User: The target is an Hpt domain-containing protein from bacteria: MENPIASSIQHVNRARLDEIGMGDPAFTAEIIEIMLEDGATRVKNIRAACNSGFFEEAGKLAHSLKGAALNVGASELANLCAVIDETVRKRGLPCPDELVGSIEKEFTIVADELNKIKCELSA

The starting antibody Fv, numbered sequentially along its heavy (H:) and light (L:) chains, is: VH: EVQLVESGGGVVQPGGSLRLSCAASGFTFSKSIMHWVRQAPGKGLEWVSVINSGGSIKYYADSVKGRFSISRDDSKNSLYLQMNSLRTEDTALYYCAKDQKRADRRTFTIIRNLDVWGQGTTVTVSS VL: QSVLTQPPSASGTPGQRVTISCSGSSSNIGDEYINWYQQLPGTAPKLLIYSNNKRPSGVPDRFSGSKSGTSASLAISGLQSEDEADYYCAAFDVGPFLVFGGGTKLTVL

Predicted starting complex, target first:
């Protein structure tokens, strides 16, 4: 039963996530698990690389996280990752601290939504 | 050994119907994602349709949408393709294929490919 | 729908290295993963390379794949007469839709 009154700010496109998981709850949960655990590590490593001036590495990490974000239907996070990658690898510019902060904030929102979806798939 | 065997091909006039079958063995068919792929004489491979485990999700190439119907019977380890309103451009060798579906944590990727194919069954649509 | 473009033919002599290209679009797909299928004359296709550069068990290491951006390449080193076949790149396009390249006929001279 759907709850049409529930307010939602959806940073994870549930229909897209279900499409990628091919309607298989176990496979969808596996996709979510990978994003929650390995995505968190990538976000931390992007911050560390940017702080240390390793901008090309930060761009490669952001490119990887962009792919993972698309696999869970997190298009806002994917767009932020693309901007970091373009800035550092294509334009040769330093990581903007504000943009890395935006990635950290967006990942937190995405992770919260993914945890809720994972719990629903387990119920 | 994983095996897929197609059957049900034949010669039919335009507007006709055929039902293709694919018998599966050597893997847990009920948990698989299955595809149909066709190859017209002297031409390349063309994806036709996919069905998920359980059969609740089905997709079709635009060229066959509305005319073809994919289905499965897990109790018989069998995949089907019902082909209606056949056209001459549907003439092809029809393969069934198994999707290798898994996530790879090391590369942060979703692995999708057709790892097992049948030998195909020929459909000829001619007047 | 994305199009994967391959040259229609390629050729080489035994022992040489041959490459087959595959060009696609990533504007709507993101990190597209390219698979390669080998189709020997009169046989069903066989998975040759998956996830851009990985080989299934039983595929010799003289077959290799690579990808850069929206372009991919299959390389065959130490070319042998039994490598004469059609080769197809493939990728998923927008969710569950599978797209094949047009195929490349490899002739071993």
């Amino acid at each position: 039963m759907e709850n049409p009154i529930a307010s939602s700010i959806q940073h994870v496109n549930r229909a897209r996530l279900d499409e990628i998981g091919m309607g298989d709850p176990a496979f969808t949960a596996e996709i979510i698990e990978i994003m929650l655990e390995d995505g968190a590590t990538r976000v931390k490593n992007i911050r560390a690389a940017c702080n240390s001036g390793f901008f090309e590495e930060a761009g490669k990490l952001a490119h990887s996280l962009k792919g993972a974000a698309l696999n869970v239907g997190a298009s806002e996070l994917a767009n932020l990752c693309a901007v970091i990658d373009e800035t550092v690898r294509k334009r040769g510019l330093p990581c903007p601290d504000e943009l890395v902060g935006s990635i950290e904030k967006e990942f937190t929102i995405v992770a919260d939504e993914l945890n809720k979806i994972k719990c629903e798939l387990s119920a | 050994e994983v095996q897929l065997v197609e059957s049900g091909g034949g010669v039919v006039q335009p507007g006709g119907s055929l039902r293709l079958s694919c018998a599966a063995s050597g893997f847990t068919f009920s948990k698989s994602i299955m595809h149909w792929v066709r190859q017209a004489p002297g031409k390349g491979l063309e994806w036709v349709s996919v069905i998920n485990s359980g059969g609740s999700i089905k997709y079709y190439a635009d060229s066959v949408k509305g005319r073809f119907s994919i289905s499965r019977d897990d109790s018989k380890n069998s995949l089907y393709l019902q082909m209606n309103s056949l056209r001459t451009e549907d003439t092809a060798l029809y393969y069934c294929a198994k999707d290798q579906k898994r996530a790879d944590r090391r590369t942060f990727t979703i692995i999708r490919n057709l790892d097992v194919w049948g030998q195909g069954t020929t459909v000829t649509v001619s007047s | 729908q994305s199009v994967l473009t391959q040259p229609p033919s390629a050729s080489g002599t035994p022992g040489q290295r041959v490459t087959i290209s595959c060009s696609g679009s990533s504007s709507n797909i993101g990190d597209e993963y390219i698979n390669w299928y080998q189709q020997l004359p009169g046989t069903a296709p066989k998975l040759l390379i998956y996830s851009n550069n990985k080989r299934p068990s039983g595929v010799p290491d003289r077959f290799s794949g690579s990808k850069s951006g929206t372009s991919a390449s299959l390389a065959i080193s130490g070319l042998q007469s039994e490598d004469e076949a059609d080769y197809y790149c493939a990728a998923f396009d927008v969710g569950p839709f599978l797209v094949f390249g047009g195929g490349t006929k490899l002739t071993v001279l």

Expert: Every structure and binding outcome here is a prediction, and nothing is measured.

User: What happens to binding if we go with L:D31Q?

Expert: Nothing really; predicted binding is roughly unchanged. This removes a negative charge from CDR-L1, but neither sequence settles into a reliable pose on the target, so there are no contacts to compare.

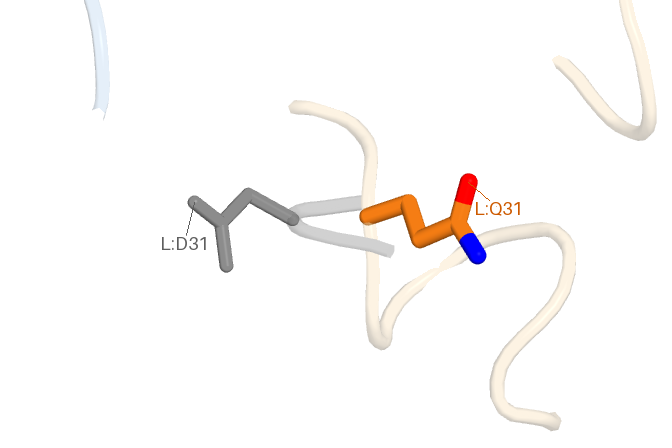
L:D31Q has no target residue near enough to draw; close-ups show old side chains in gray, new ones in orange and target residues in blue. Each close-up shows one of several predicted models, with close polar atoms joined by dashes; the text goes by what most predictions agree on, which may be fewer bonds.

User: Say whether H:N52Q, H:R112D and L:V94N raise binding.

Expert: They don't; they lower it in the prediction. The changes lengthen a CDR-H2 amide, reverse a CDR-H3 charge and make CDR-L3 more polar. The pose remains uncertain, so contacts cannot explain the drop.

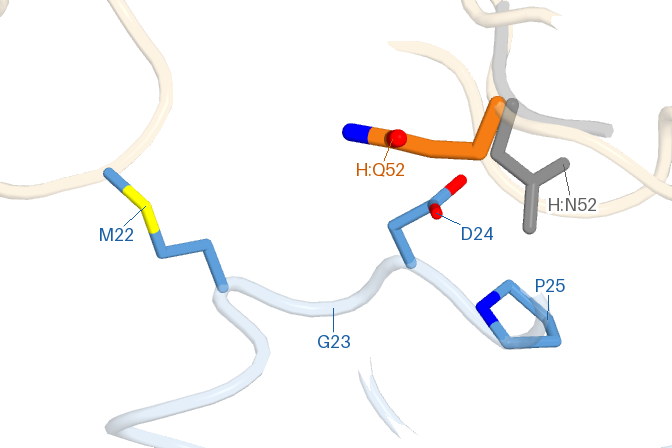
H:N52Q is shown with target M22, G23, D24 and P25.

User: Would the H:K101R variant be a stronger or a weaker candidate?

Expert: Far stronger, the prediction suggests, and it becomes the parent sequence. A well-defined pose appears, with H:R101 in CDR-H3 hydrogen bonding to the backbone of target E19 and I20 and resting against F27. Arginine keeps lysine's charge but ends in a flat group with more hydrogen-bond donors, which probably suits backbone carbonyls beside an aromatic ring.

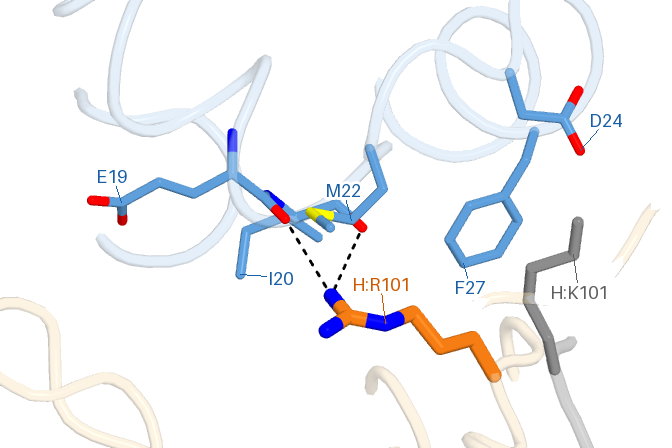
H:K101R is shown with target E19, I20, M22, D24 and F27.

User: What happens with H:Y59A, H:F108L and L:F97L?

Expert: Predicted binding hardly moves. H:F108 lies against target I34, M35, D38, R42, S64, L65 and A68; leucine keeps only D38, R42 and A68, while the H:R106 backbone gains a hydrogen bond to R42. H:A59 loses a faint contact with E19 and M22, and neither residue at L:97 engages the target. These aromatic rings appear dispensable here.

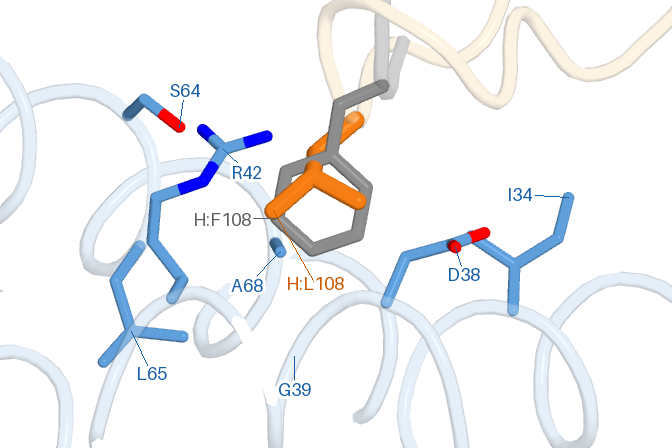
H:F108L is shown with target I34, D38, R42, L65 and A68.

User: Do H:A103P and L:P96Y raise binding?

Expert: They don't; predicted binding falls sharply and the pose becomes unreliable. In the parent sequence, H:A103 sits against target E30 and L:P96 makes no lasting contact. Adding one proline and removing another could reshape both CDR3 loops, but their effects cannot be separated.

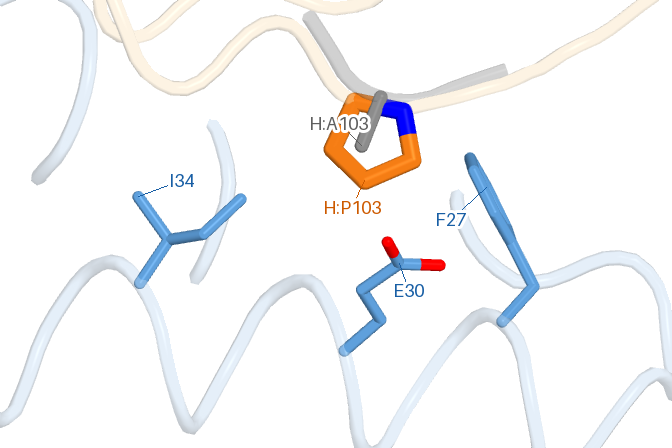
H:A103P is shown with target F27, E30 and I34.

User: Would L:D31G with L:F97W make a stronger or a weaker candidate?

Expert: Weaker, according to the prediction. Glycine gives up the contact L:D31 makes with target L70, while tryptophan newly reaches E19. A looser CDR-L1 or a bulkier CDR-L3 could be responsible; the contacts don't say which.

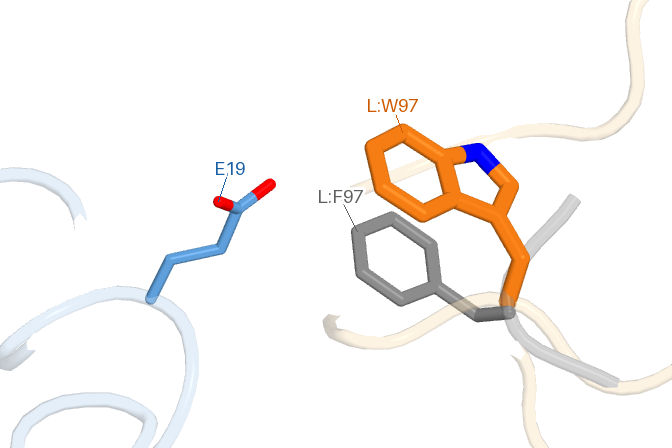
L:F97W is shown with target E19.

User: What happens if we go with H:R105L, H:R112P and L:D31E?

Expert: Modelled binding gets much weaker, and no dependable pose remains. H:R105 normally lies against target I34 and forms salt bridges with E37 and D38, which leucine cannot do. That is a plausible cause, though proline may also distort CDR-H3 where H:R112 meets I20, and the L:D31 contact with target L70 may matter too.

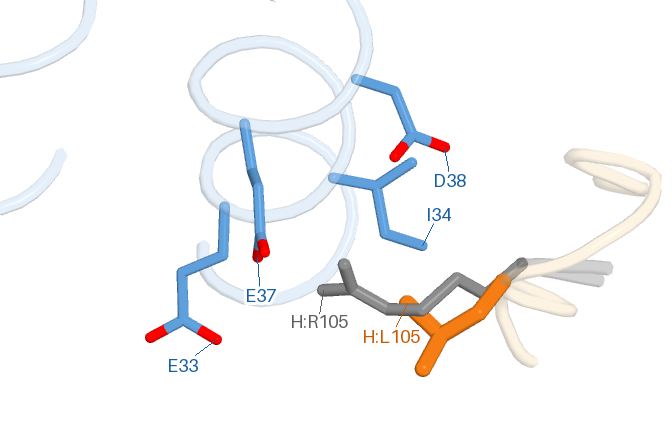
H:R105L is shown with target E33, I34, E37 and D38.

User: Say whether H:R106E and H:F108M raise binding.

Expert: They do in the prediction, and both enter the parent sequence. H:M108 keeps target I34, M35, D38, R42 and A68, trading S64 and L65 for G39. Flexible methionine may fit between these helices better than a rigid ring. H:R106 has no stable contact, whereas glutamate just brushes the positive R42, so a better charge match could also contribute.

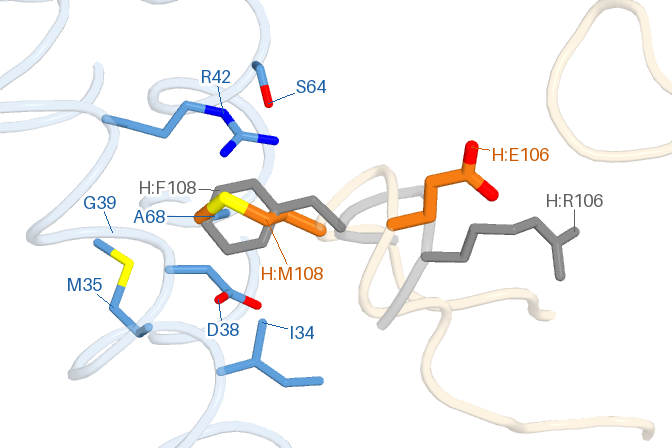
H:F108M and H:R106E are shown with target I34, M35, D38, G39 and R42.

User: Would the H:Q100E, H:I110V variant be stronger or weaker?

Expert: Neither; it is predicted to be equivalent, so the parent sequence stands. H:100 stays clear of the target either way. Valine, though smaller, keeps isoleucine's contacts with target I20, F27, I31 and N71, so this mostly hydrophobic patch seems to accept both.

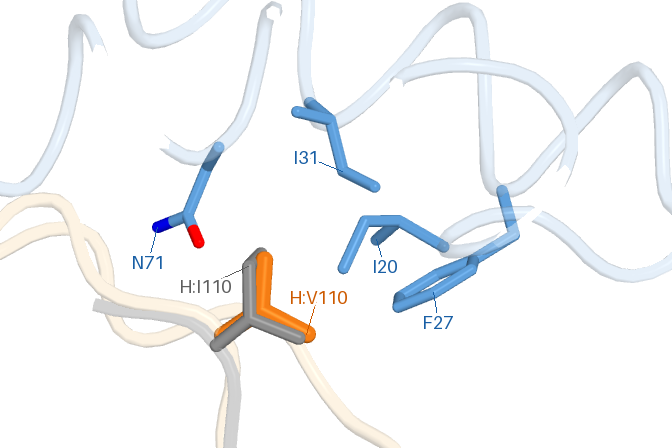
H:I110V is shown with target I20, F27, I31 and N71.

User: What happens with H:A103P, L:V94D and L:P96Y?

Expert: Predicted binding gets weaker. H:P103 adds target F27 and I34 to alanine's E30 contact. L:Y96 hydrogen bonds to the E19 backbone and lies against E19 and M22, where proline only grazes E19, and L:D94 edges up to that same acidic residue. However, H:M108 loses I34 and L:D31 loses target L70. The new proline may disturb how CDR-H3 sits, though that remains an inference.

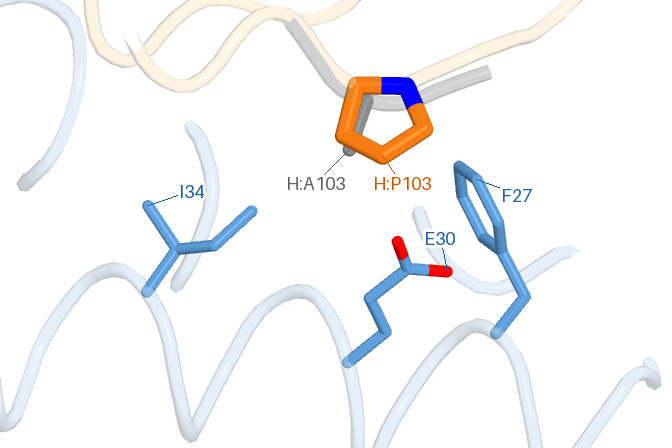
H:A103P is shown with target F27, E30 and I34.

User: Do H:I57T, H:R102K and H:R112T raise binding?

Expert: They don't; they are predicted to lower it. H:T57 still meets target M22, and H:K102 still skims F27. H:T112 escapes arginine's like-charge approach to R16 but loses I20. H:S53 gains a hydrogen bond to D24, H:Y59 and H:R101 settle against M22, and L:D31 leaves target L70. Threonine may be a poorer partner for methionine, but the contacts give no clear explanation.

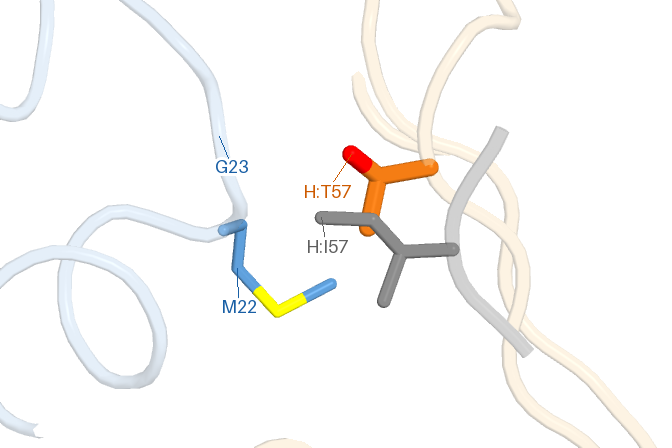
H:I57T is shown with target M22 and G23.

User: Would H:I57T, H:A103P and H:R105L make a stronger or a weaker candidate?

Expert: Far weaker, the prediction says. H:L105 keeps target I34 but forfeits the salt bridges to E37 and D38. H:P103 again spreads onto F27 and I34, while H:M108 loses I34 and L:D31 loses target L70. H:T57 adds a hydrogen bond to the M22 backbone, and H:Y59 closes on M22, but these gains probably cannot replace the charge pairing.

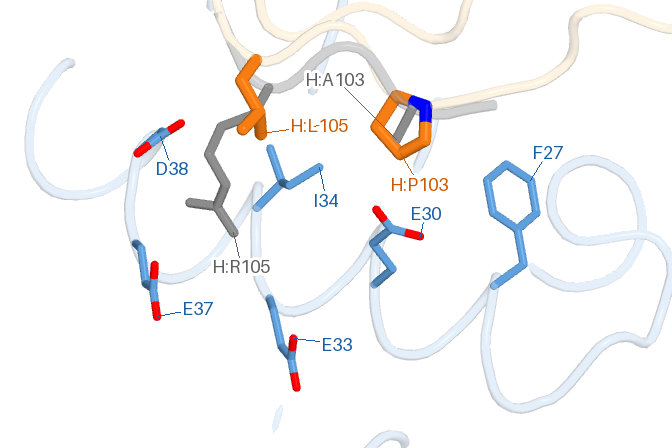
H:R105L and H:A103P are shown with target F27, E30, I34, E37 and D38.

User: What happens if we go with H:R112N, L:D93N and L:G95Y?

Expert: Very little; predicted binding stays about level. H:N112 sheds both the repulsion from target R16 and the I20 contact, and L:93 remains out of contact. L:Y95 exchanges glycine's backbone hydrogen bond to E19 for packing against M22. L:P96 also reaches M22, and H:R101 bonds to the G21 backbone. Gains and losses may cancel, and H:R112 looks replaceable.

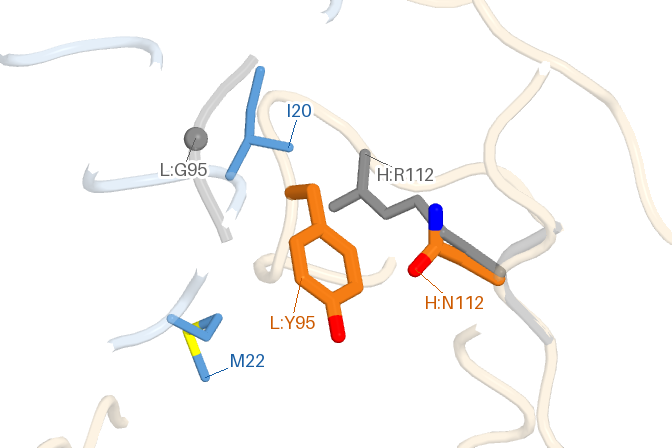
L:G95Y and H:R112N are shown with target I20 and M22.

User: Say whether H:Y59F, H:R105F and L:G95R raise binding.

Expert: They don't; predicted binding drops and the pose shifts. H:F105 lies against target E30, E33 and I34, without arginine's salt bridges. H:M108 moves from R42 and A68 toward E37, and H:I110 loses N71. H:F59 meets E19 instead of brushing M22, while L:R95 pairs with E19 but approaches the positive R16. Losing H:R105 again plausibly loosens CDR-H3.

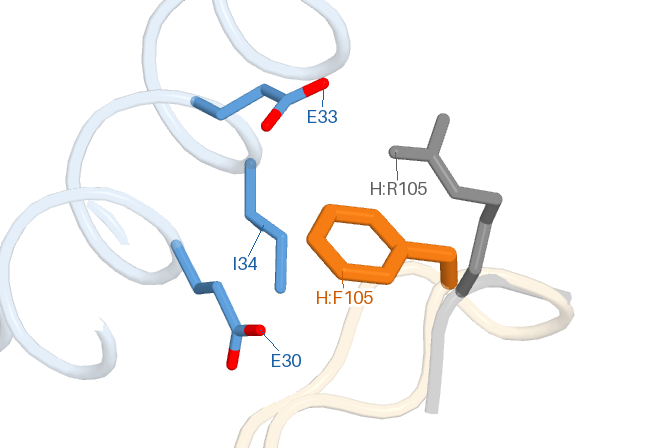
H:R105F is shown with target E30, E33 and I34.

User: Would the H:D99L, L:E32L, L:P96Y variant be stronger or weaker?

Expert: Far stronger, it seems from the prediction, and it becomes the parent sequence. Where proline only grazes target E19, L:Y96 hydrogen bonds to the I20 backbone and packs against I20 and M22. H:Y59 also closes on M22, and H:R101 bonds to the G21 backbone. The gain comes despite L:L32 giving up a salt bridge to R16 and L:D31 leaving target L70; H:99 makes no contact either way.

Tyrosine's ring and hydroxyl suit this spot, but the leucines may share the credit. The earlier, weaker L:P96Y variants lack them and both carry H:A103P.

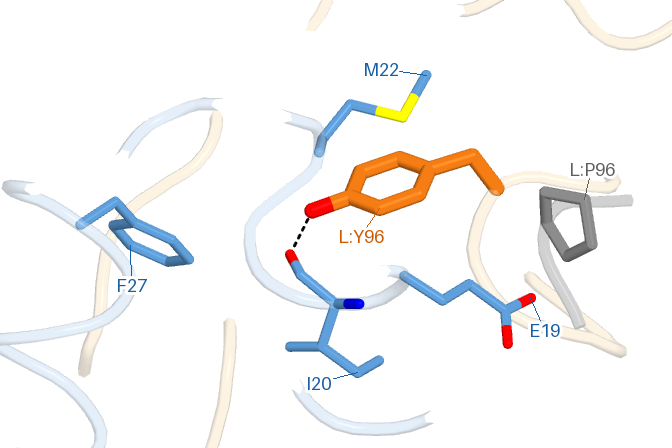
L:P96Y is shown with target E19, I20, M22 and F27.

User: What happens with H:I110V and L:Y96T?

Expert: Predicted binding gets weaker. L:T96 keeps target M22 but loses both the packing and the hydrogen bond at I20. H:V110 keeps F27 and I31 and trades N71 for I20, while H:R101 gains a bond to the I20 backbone and H:M108 loses M35. Since valine is tolerated in an earlier variant, losing tyrosine is the likelier cause.

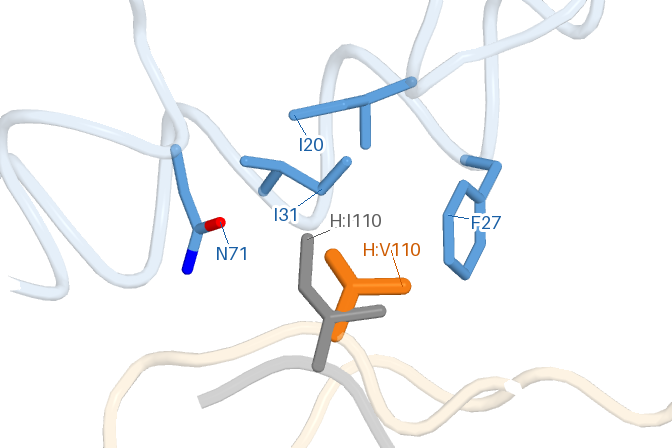
H:I110V is shown with target I20, F27, I31 and N71.

User: Which design comes out best, and what does this target want?

Expert: The best carries H:D99L, H:K101R, H:R106E, H:F108M, L:E32L and L:P96Y. It has a confidently modelled interface and is predicted to bind far better than the start: VH: EVQLVESGGGVVQPGGSLRLSCAASGFTFSKSIMHWVRQAPGKGLEWVSVINSGGSIKYYADSVKGRFSISRDDSKNSLYLQMNSLRTEDTALYYCAKLQRRADRETMTIIRNLDVWGQGTTVTVSS VL: QSVLTQPPSASGTPGQRVTISCSGSSSNIGDLYINWYQQLPGTAPKLLIYSNNKRPSGVPDRFSGSKSGTSASLAISGLQSEDEADYYCAAFDVGYFLVFGGGTKLTVL

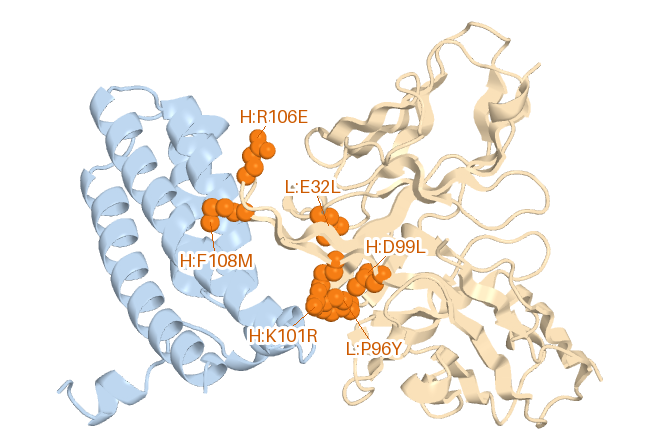
The final complex shows the target in pale blue, the binder in pale orange and the changed side chains as orange spheres.

The predictions favor arginine at H:101, the only change whose benefit is isolated; in the final design it bonds to the target G21 backbone, pairs with D24 and rests on F27. They also favor arginine at H:105, facing E37 and D38. Hydrophobic side chains suit the helical surface: methionine at H:108 against I34, M35 and A68, and isoleucine or perhaps valine at H:110 against F27 and I31.

Target M22 is surrounded by H:I33, H:V50, H:N52, H:I57, H:Y59 and L:Y96, a largely nonpolar pocket with hydrogen bonds from H:N52 to the M22 backbone and from L:Y96 to the I20 backbone. L:D31 adds a salt bridge to target K66.

The predictions argue against hydrophobic replacements for H:R105, proline at H:103, and threonine at H:57 or L:96, although each appears only alongside other changes.